# Minibinder substitutions against a chloroplastic aldo-keto reductase

The target is the chloroplastic NADPH-dependent aldo-keto reductase from Mesangiospermae.

Target sequence: MANAITFFKLNTGAKFPSVGLGTWQASPGLVGDAVAAAVKIGYRHIDCAQIYGNEKEIGAVLKKLFEDRVVKREDLFITSKLWCTDHDPQDVPEALNRTLKDLQLEYVDLYLIHWPARIKKGSVGIKPENLLPVDIPSTWKAMEALYDSGKARAIGVSNFSTKKLADLLELARVPPAVNQVECHPSWRQTKLQEFCKSKGVHLSAYSPLGSPGTTWLKSDVLKNPILNMVAEKLGKSPAQVALRWGLQMGHSVLPKSTNEGRIKENFNVFDWSIPDYMFAKFAEIEQARLVTGSFLVHETLSPYKSIEELWDGEI

Starting binder: EKKEFDPENFNIDDLEKYDPDVASLIRNYMKYFGDVDELMQSLRDAGLSGDEALDAIFNMFAF

Predicted structure:
């Protein structure tokens, strides 16, 4: 039985690879090697963002992979994200042009609003006074123009609550194809997933392993007794079990690593499955959000006065 | 026991000793788009506890 990438279908008709490489936590000089290794292993989705500061390095590697005929551009799915400082409709086209230049691409397969928040253009750091009133309708109209131009072949959002996604869907001419959110066995997003499925929006999971090795998050996802019991019984790693669980829930997953062995391990999730009786035990896992978006919250200076307001109670 | 991160008195080299991956993302971004000293000052001015400051940095630069 071949261990080969599987796909979801987006509401645009595009094939969306079920496992992608996250790039948000990569040391300088290592993300390029990780991307090359991942593509050679069989990854076809690379998840990027301007705020990660590494799109030029990724672009250089993609160019070489194409020149060496390791992969064709049409066989890769490339995502990037609009940062909060570029939400003004006038700034949206230039933000994507900057990403396209750095990645050395003519188009991205998916372009996401990174957070449902607006920050003053040119802002650096955590400055609550630079948090601006939110205007998702105007930003989305500019995103729709990127879709019309073909520079973004799909458009979507990230870090949207069920309420924010519902509000967007009521006004959107082009529905978001994806909502990319934190999702793993300890934050399974049941309500959001049911809503996404009902509206034809694909839920894409970031931190599908709970960001192991990120000490200040205090993540215990891979230490969970249920994951470890399932892993032991199936002869798999806890990471493989967490990723496979996400796939069986209908999520795409975006594990991040710069270690080639782990990149390969995280890909070995297609030729086996979690049996129904073990899968059912995941409902027992205690739920806790890890990524709160705290830099967007301020008691008096933000449109979001609390974490609860940012997530509309989904905390 | 974890070290308490002190946003009042740290610089980027201190963050690198605490979490080199996050420091690398900040340096990479600031190389092209900002000023690392301005970022460090904004963390000091925010008045966050050590865990709150690390959470905010991580949320901003890693997701």
């Amino acid at each position: 039985m071949a261990n080969a990438i599987t796909f979801f279908k987006l509401n645009t008709g595009a094939k969306f690879p079920s496992v992608g490489l996250g790039t948000w936590q990569a040391s300088p000089g290592l993300v390029g090697d990780a991307v090359a290794a991942a593509v050679k292993i069989g990854y076809r989705h690379i998840d990027c963002a301007q705020i990660y500061g590494n799109e030029k390095e990724i672009g250089a590697v993609l160019k070489k992979l194409f020149e060496d005929r390791v992969v064709k551009r049409e066989d890769l799915f490339i995502t990037s994200k609009l940062w909060c400082t570029d939400h003004d409709p006038q700034d949206v086209p230039e933000a994507l042009n900057r990403t396209l230049k750095d990645l050395q691409l003519e188009y991205v397969d998916l372009y996401l609003i990174h957070w449902p928040a607006r920050i003053k253009k040119g802002s650096v750091g955590i400055k609550p006074e630079n948090l601006l009133p939110v205007d998702i309708p105007s930003t989305w109209k500019a995103m729709e123009a990127l879709y019309d131009s073909g520079k973004a072949r799909a458009i979507g959002v990230s870090n949207f609550s069920t309420k924010k996604l519902a509000d967007l869907l009521e006004l959107a001419r082009v529905p978001p194809a994806v909502n990319q959110v934190e999702c793993h066995p300890s934050w399974r997003q049941t309500k959001l997933q049911e809503f996404c499925k009902s509206k034809g929006v694909h839920l894409s999971a970031y931190s599908p392993l709970g960001s192991p090795g990120t000490t200040w998050l205090k993540s215990d996802v891979l230490k969970n007794p249920i994951l470890n019991m399932v892993a032991e019984k199936l002869g798999k790693s806890p990471a493989q079990v967490a990723l496979r669980w996400g796939l069986q829930m209908g999520h795409s997953v975006l594990p991040k690593s710069t270690n080639e062995g782990r990149i390969k391990e995280n890909f070995n999730v297609f030729d086996w499955s979690i049996p129904d009786y073990m899968f059912a035990k995941f409902a027992e896992i205690e739920q806790a959000r890890l990524v709160t978006g705290s830099f967007l919250v301020h008691e008096t200076l933000s449109p979001y006065k609390s974490i609860e307001e940012l997530w509309d109670g989904e905390i | 026991e974890k070290k308490e991160f002190d946003p009042e008195n740290f610089n980027i080299d201190d963050l690198e000793k605490y979490d080199p991956d996050v420091a690398s993302l900040i340096r990479n971004y600031m190389k092209y788009f900002g000023d690392v000293d301005e970022l460090m000052q904004s963390l000091r001015d925010a008045g966050l506890s050590g865990d709150e400051a690390l959470d905010a940095i991580f949320n901003m630069f890693a997701f």

All structures here are models, and their effects on binding are computed rather than measured.

## Step 1: p.Phe63Gly

Introduced into the starting binder, p.Phe63Gly improves predicted affinity, and the variant becomes the current lead. The C-terminal Phe63 packs against target Trp24, Tyr206, Leu217 and Val291, and its backbone hydrogen-bonds to His114. Glycine gives up that packing and instead makes backbone hydrogen bonds to target Tyr52 and Lys81.

The pose also shifts: binder Leu25 reaches target Trp216, and binder Tyr29 bonds to the target Gly125 backbone, while binder Asp21 leaves target Gln25 for Thr215. Removing the ring probably lets the terminus settle among polar partners, though the wider rearrangement may contribute.

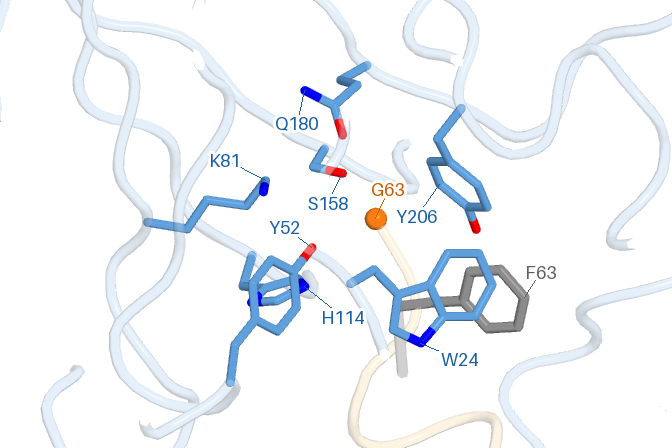
p.Phe63Gly with the old side chain in gray, the new residue in orange and target residues, including Trp24, Tyr52, Lys81 and His114, in blue. Here and below, any dashes link polar atoms that lie close in one sampled model; the discussion ignores those that don't recur across predictions.

## Step 2: p.Phe61Met

With p.Phe61Met, predicted affinity is sharply down, so the current lead stands. Binder Phe61, in helix 3, rests against target Trp24, Ile51 and Tyr52. The methionine variant yields no reliable pose, so its contacts are unknown. A flexible chain may be a poor replacement for a rigid ring on this largely aromatic surface.

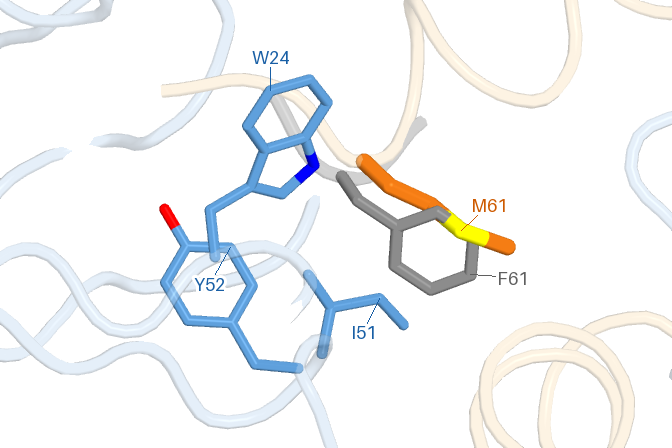
p.Phe61Met with target Trp24, Ile51 and Tyr52.

## Step 3: p.Lys31Arg

Variant p.Lys31Arg has higher predicted affinity than the current lead and replaces it. In binder helix 1, Lys31 touches only target Pro28. Arginine keeps that contact, packs on Gly53 and hydrogen-bonds to the backbones of Ala26 and Gly53. The charge is unchanged, so the benefit likely comes from the guanidinium group, which can bridge backbone carbonyls.

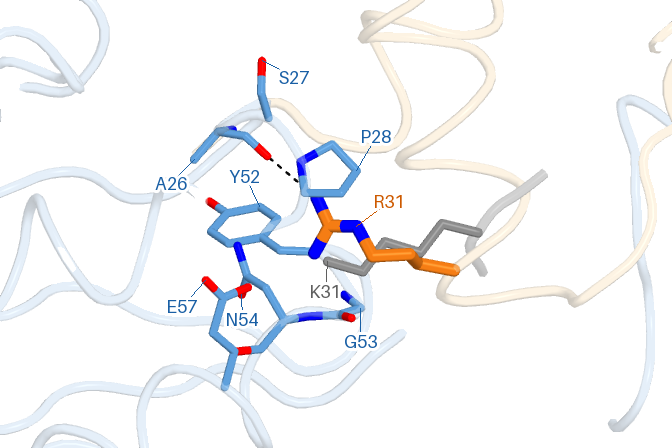
p.Lys31Arg with target Ala26, Pro28 and Gly53.

## Step 4: p.Ala56Leu

The p.Ala56Leu mutant looks like a large setback in the model and is dropped. Binder Ala56, in helix 3, only grazes target Ile126, Ser294 and Phe295, whereas leucine packs against them. Elsewhere, binder Arg31 loses its bond to target Ala26, and binder Asp19 leaves target Thr215. Filling the gap may push the binder off its other contacts.

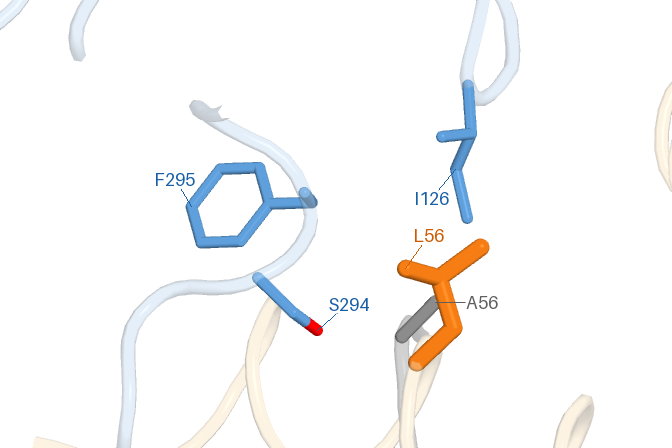
p.Ala56Leu with target Ile126, Ser294 and Phe295.

## Step 5: p.Phe33Leu

Introducing p.Phe33Leu compromises predicted affinity, and phenylalanine stays. From binder helix 1, Phe33 spans target Ile51 and Val124, but leucine reaches only Val124. Binder Tyr32 also loses target Gln50. The ring's reach appears necessary to join these hydrophobic patches.

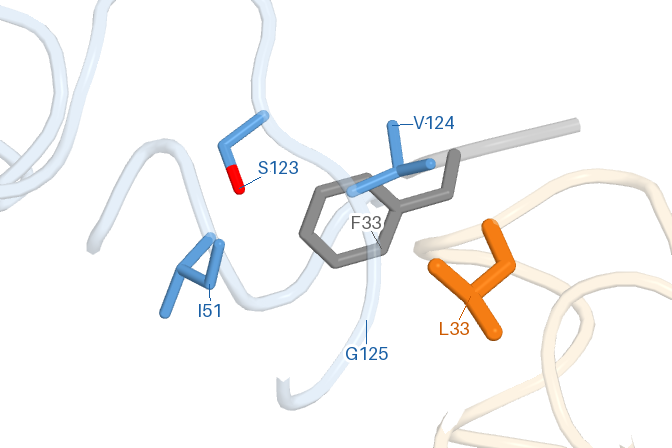
p.Phe33Leu with target Ile51 and Val124.

## Step 6: p.Ser24Glu

For p.Ser24Glu, computed affinity is up, and the substitution joins the current lead. Binder Ser24, in helix 1, hardly meets target Gln25 and Ser27. Glutamate packs on Gln25, and binder Leu39 gains contact with target Gly125. No salt bridge appears, so length may matter more than charge.

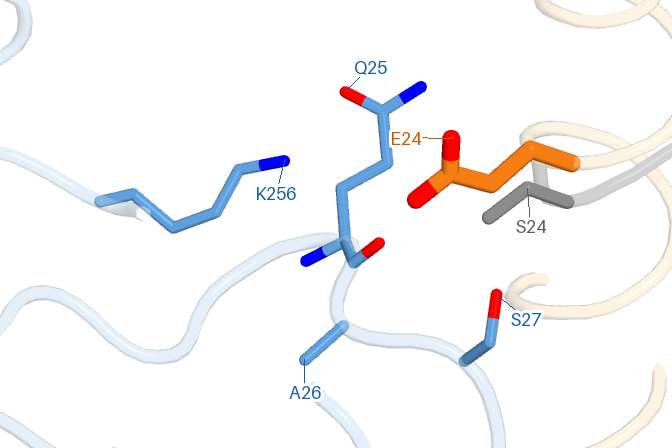
p.Ser24Glu with target Gln25, Ser27 and Lys256.

## Step 7: p.Asn28Tyr

Against the current lead, p.Asn28Tyr has lower predicted affinity and is not kept. Binder Asn28, in helix 1, packs on target Gln25 and hydrogen-bonds to its backbone. Tyrosine retains the packing but moves the bond to the target Tyr52 backbone, also packing against that residue. Nearby, binder Arg31 loses target Ala26, Gly53 and Asn54, suggesting that the ring crowds the arginine.

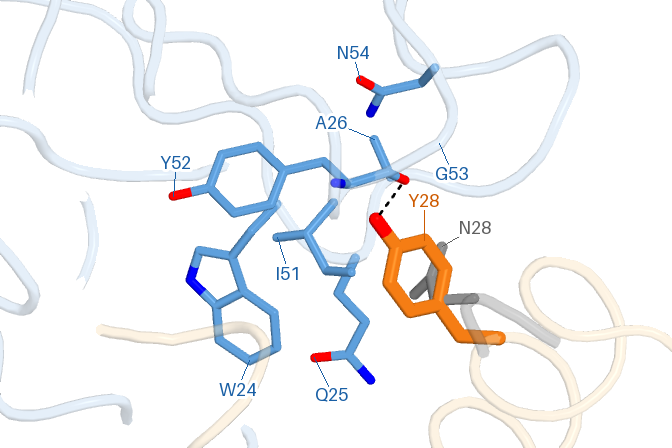
p.Asn28Tyr with target Gln25, Ala26, Tyr52 and Gly53.

## Step 8: p.Arg31Leu

The p.Arg31Leu mutant is predicted to bind far more weakly, so arginine remains. In the current lead, binder Arg31 hydrogen-bonds to the backbones of target Ala26 and Tyr52 and packs on Ser27, Pro28, Gly53 and Asn54. Leucine keeps only Pro28. Its short, nonpolar side chain cannot donate hydrogen bonds, which probably explains much of the loss.

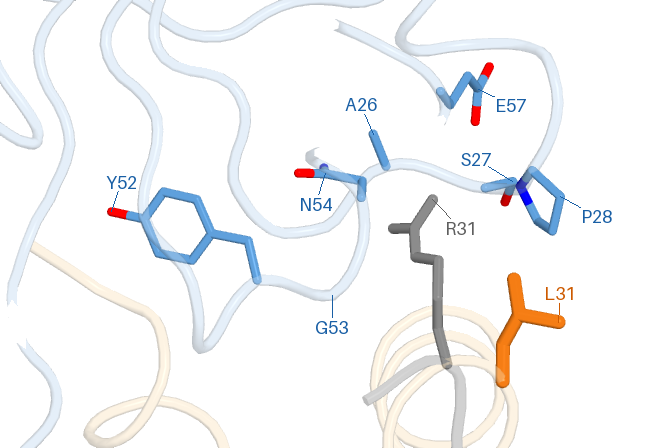
p.Arg31Leu with target Ala26, Pro28, Tyr52 and Gly53.

## Step 9: p.Asp51Ile

Placed in the binder, p.Asp51Ile severely compromises predicted affinity and is discarded. Binder Asp51, in helix 3, packs on target Trp216, which the isoleucine merely brushes. Binder Arg31 also loses target Ala26 and Gly53. Added hydrophobicity brings no better packing here, perhaps because the branched side chain fits poorly.

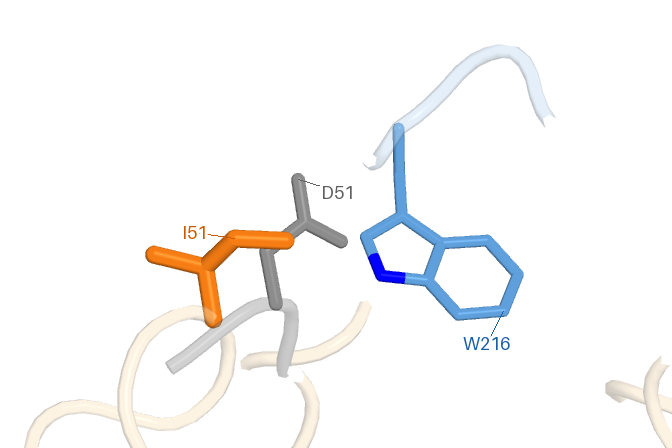
p.Asp51Ile with target Trp216.

## Step 10: p.Val22Ile

With p.Val22Ile, predicted affinity is about flat, and the current lead keeps valine. Either residue at this binder helix 1 position packs on target Trp216. The extra carbon finds no new partner, and the bond from binder Asn28 to target Gln25 disappears without an evident cost.

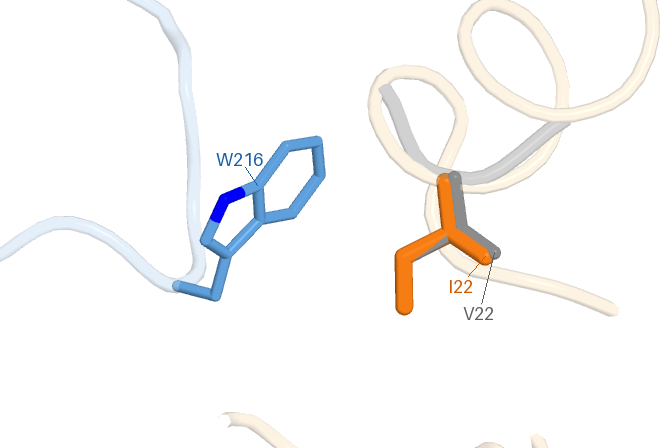
p.Val22Ile with target Trp216.

## Step 11: p.Arg31His

Variant p.Arg31His has much lower predicted affinity than the current lead and is set aside. Histidine touches only target Pro28, losing arginine's bonds to the Ala26 and Tyr52 backbones. Binder Tyr32 also leaves target Gln50 and Ile51. Taken with lysine and leucine, this suggests that the site needs both reach and multiple hydrogen-bond donors.

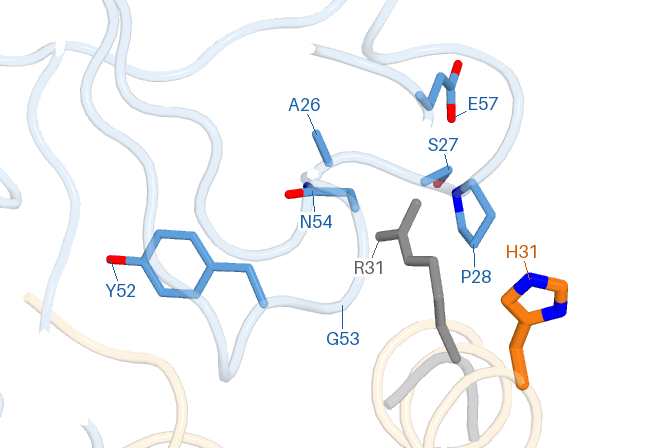
p.Arg31His with target Ala26, Pro28, Tyr52 and Gly53.

## Step 12: p.Leu54Ile

In the model, p.Leu54Ile looks like a major step backward, so leucine is retained. Both isomers pack on target Trp216 from binder helix 3. With isoleucine, however, binder Asp51 loses Trp216, and binder Phe58 trades target Gln25 for Val291. Branching close to the backbone may disturb the helix, but the contacts do not fully explain so large a drop.

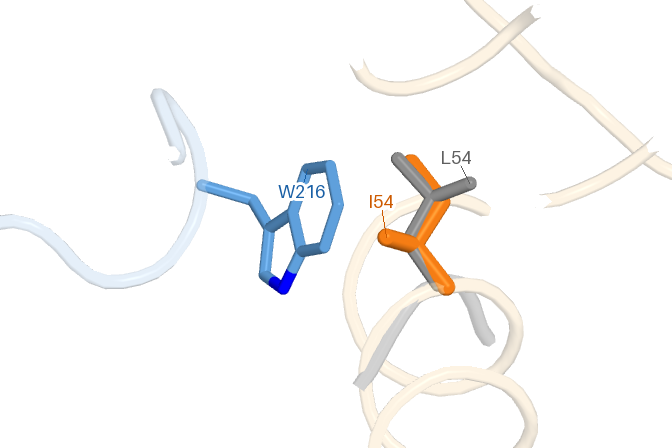
p.Leu54Ile with target Trp216.

## Step 13: p.Met60Phe

Introducing p.Met60Phe greatly reduces predicted affinity, leaving the current lead unchanged. Binder Met60, in helix 3, lies against target Trp83, Ile126 and Phe295. Phenylalanine keeps Trp83 and Phe295 but exchanges Ile126 for Ile51 and Gly125. Binder Asp21 and Arg31 lose their bonds to target Thr215 and Ala26, respectively. This pocket seems to suit a flexible chain better than a rigid ring.

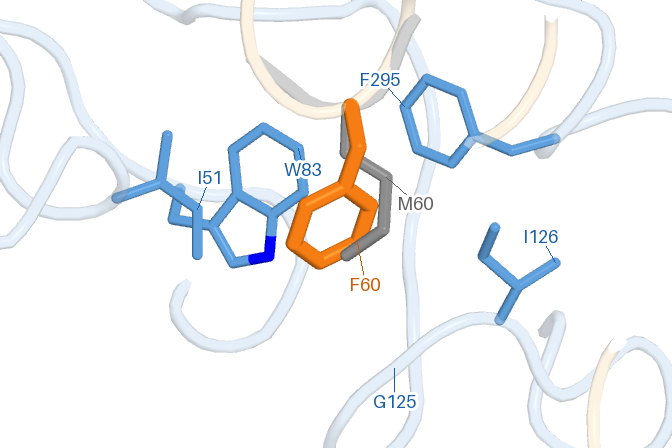
p.Met60Phe with target Ile51, Trp83, Ile126 and Phe295.

## Step 14: p.Ala62Ser

For p.Ala62Ser, computed affinity is steeply down, and alanine stays. Binder Ala62, in the terminal loop, packs on target Val291. Serine keeps this contact and adds packing on Tyr206 and a hydrogen bond from its own backbone to His114. Binder Asn28 loses its bond to target Gln25, but step 10 tolerates that loss. Burying a hydroxyl without a partner may be costly, although the contacts leave the cause unclear.

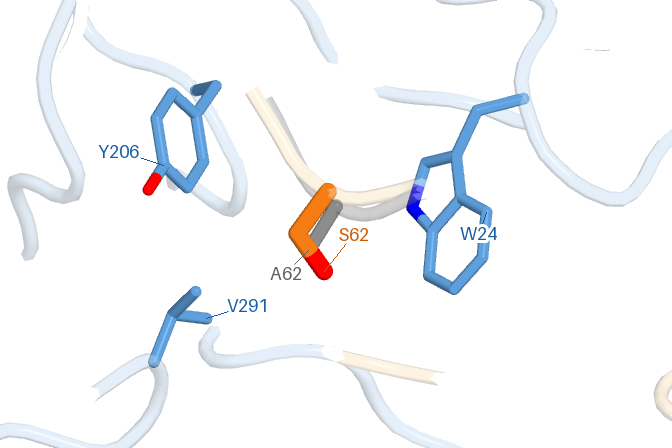
p.Ala62Ser with target Trp24, Tyr206 and Val291.

## Final design: p.Ser24Glu + p.Lys31Arg + p.Phe63Gly

The best design overall carries these three substitutions. It is predicted to bind far better than the starting binder, and its interface is modelled with confidence.

Final binder: EKKEFDPENFNIDDLEKYDPDVAELIRNYMRYFGDVDELMQSLRDAGLSGDEALDAIFNMFAG

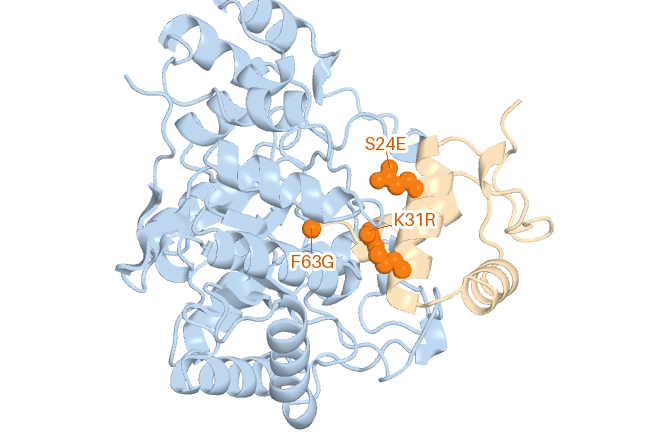
The final complex, with the target in pale blue, the binder in pale orange and the side chains changed from the start as orange spheres.

## What the target wants

The predictions favor a closely fitted hydrophobic surface. Binder Val22, Leu25, Asp51, Leu54 and Phe58 gather around target Trp216, with Phe58 also contacting target Trp24 and Leu217. Binder positions 33 and 61 favor aromatic rings against target Ile51, while position 60 favors flexible methionine among target Trp83, Ile126 and Phe295.

The favored polar anchors are arginine at binder position 31, bridging the target Ala26 and Tyr52 backbones, and terminal Gly63, whose backbone bonds to target Tyr52, Lys81 and His114 in the final model. Binder Glu24 and Asn28 suit target Gln25. Untested contacts also remain, including binder Glu38's salt bridge to target Lys127 and binder Asn59's bonds to the target Thr292 and Gly293 backbones.

On the binder, the predictions disfavor added bulk at 28, 56 and 60, shorter residues at 31, isoleucine at 51 or 54, serine at 62 and phenylalanine at 63. New local contacts are a poor guide on their own, since several substitutions gain them while loosening the interface elsewhere.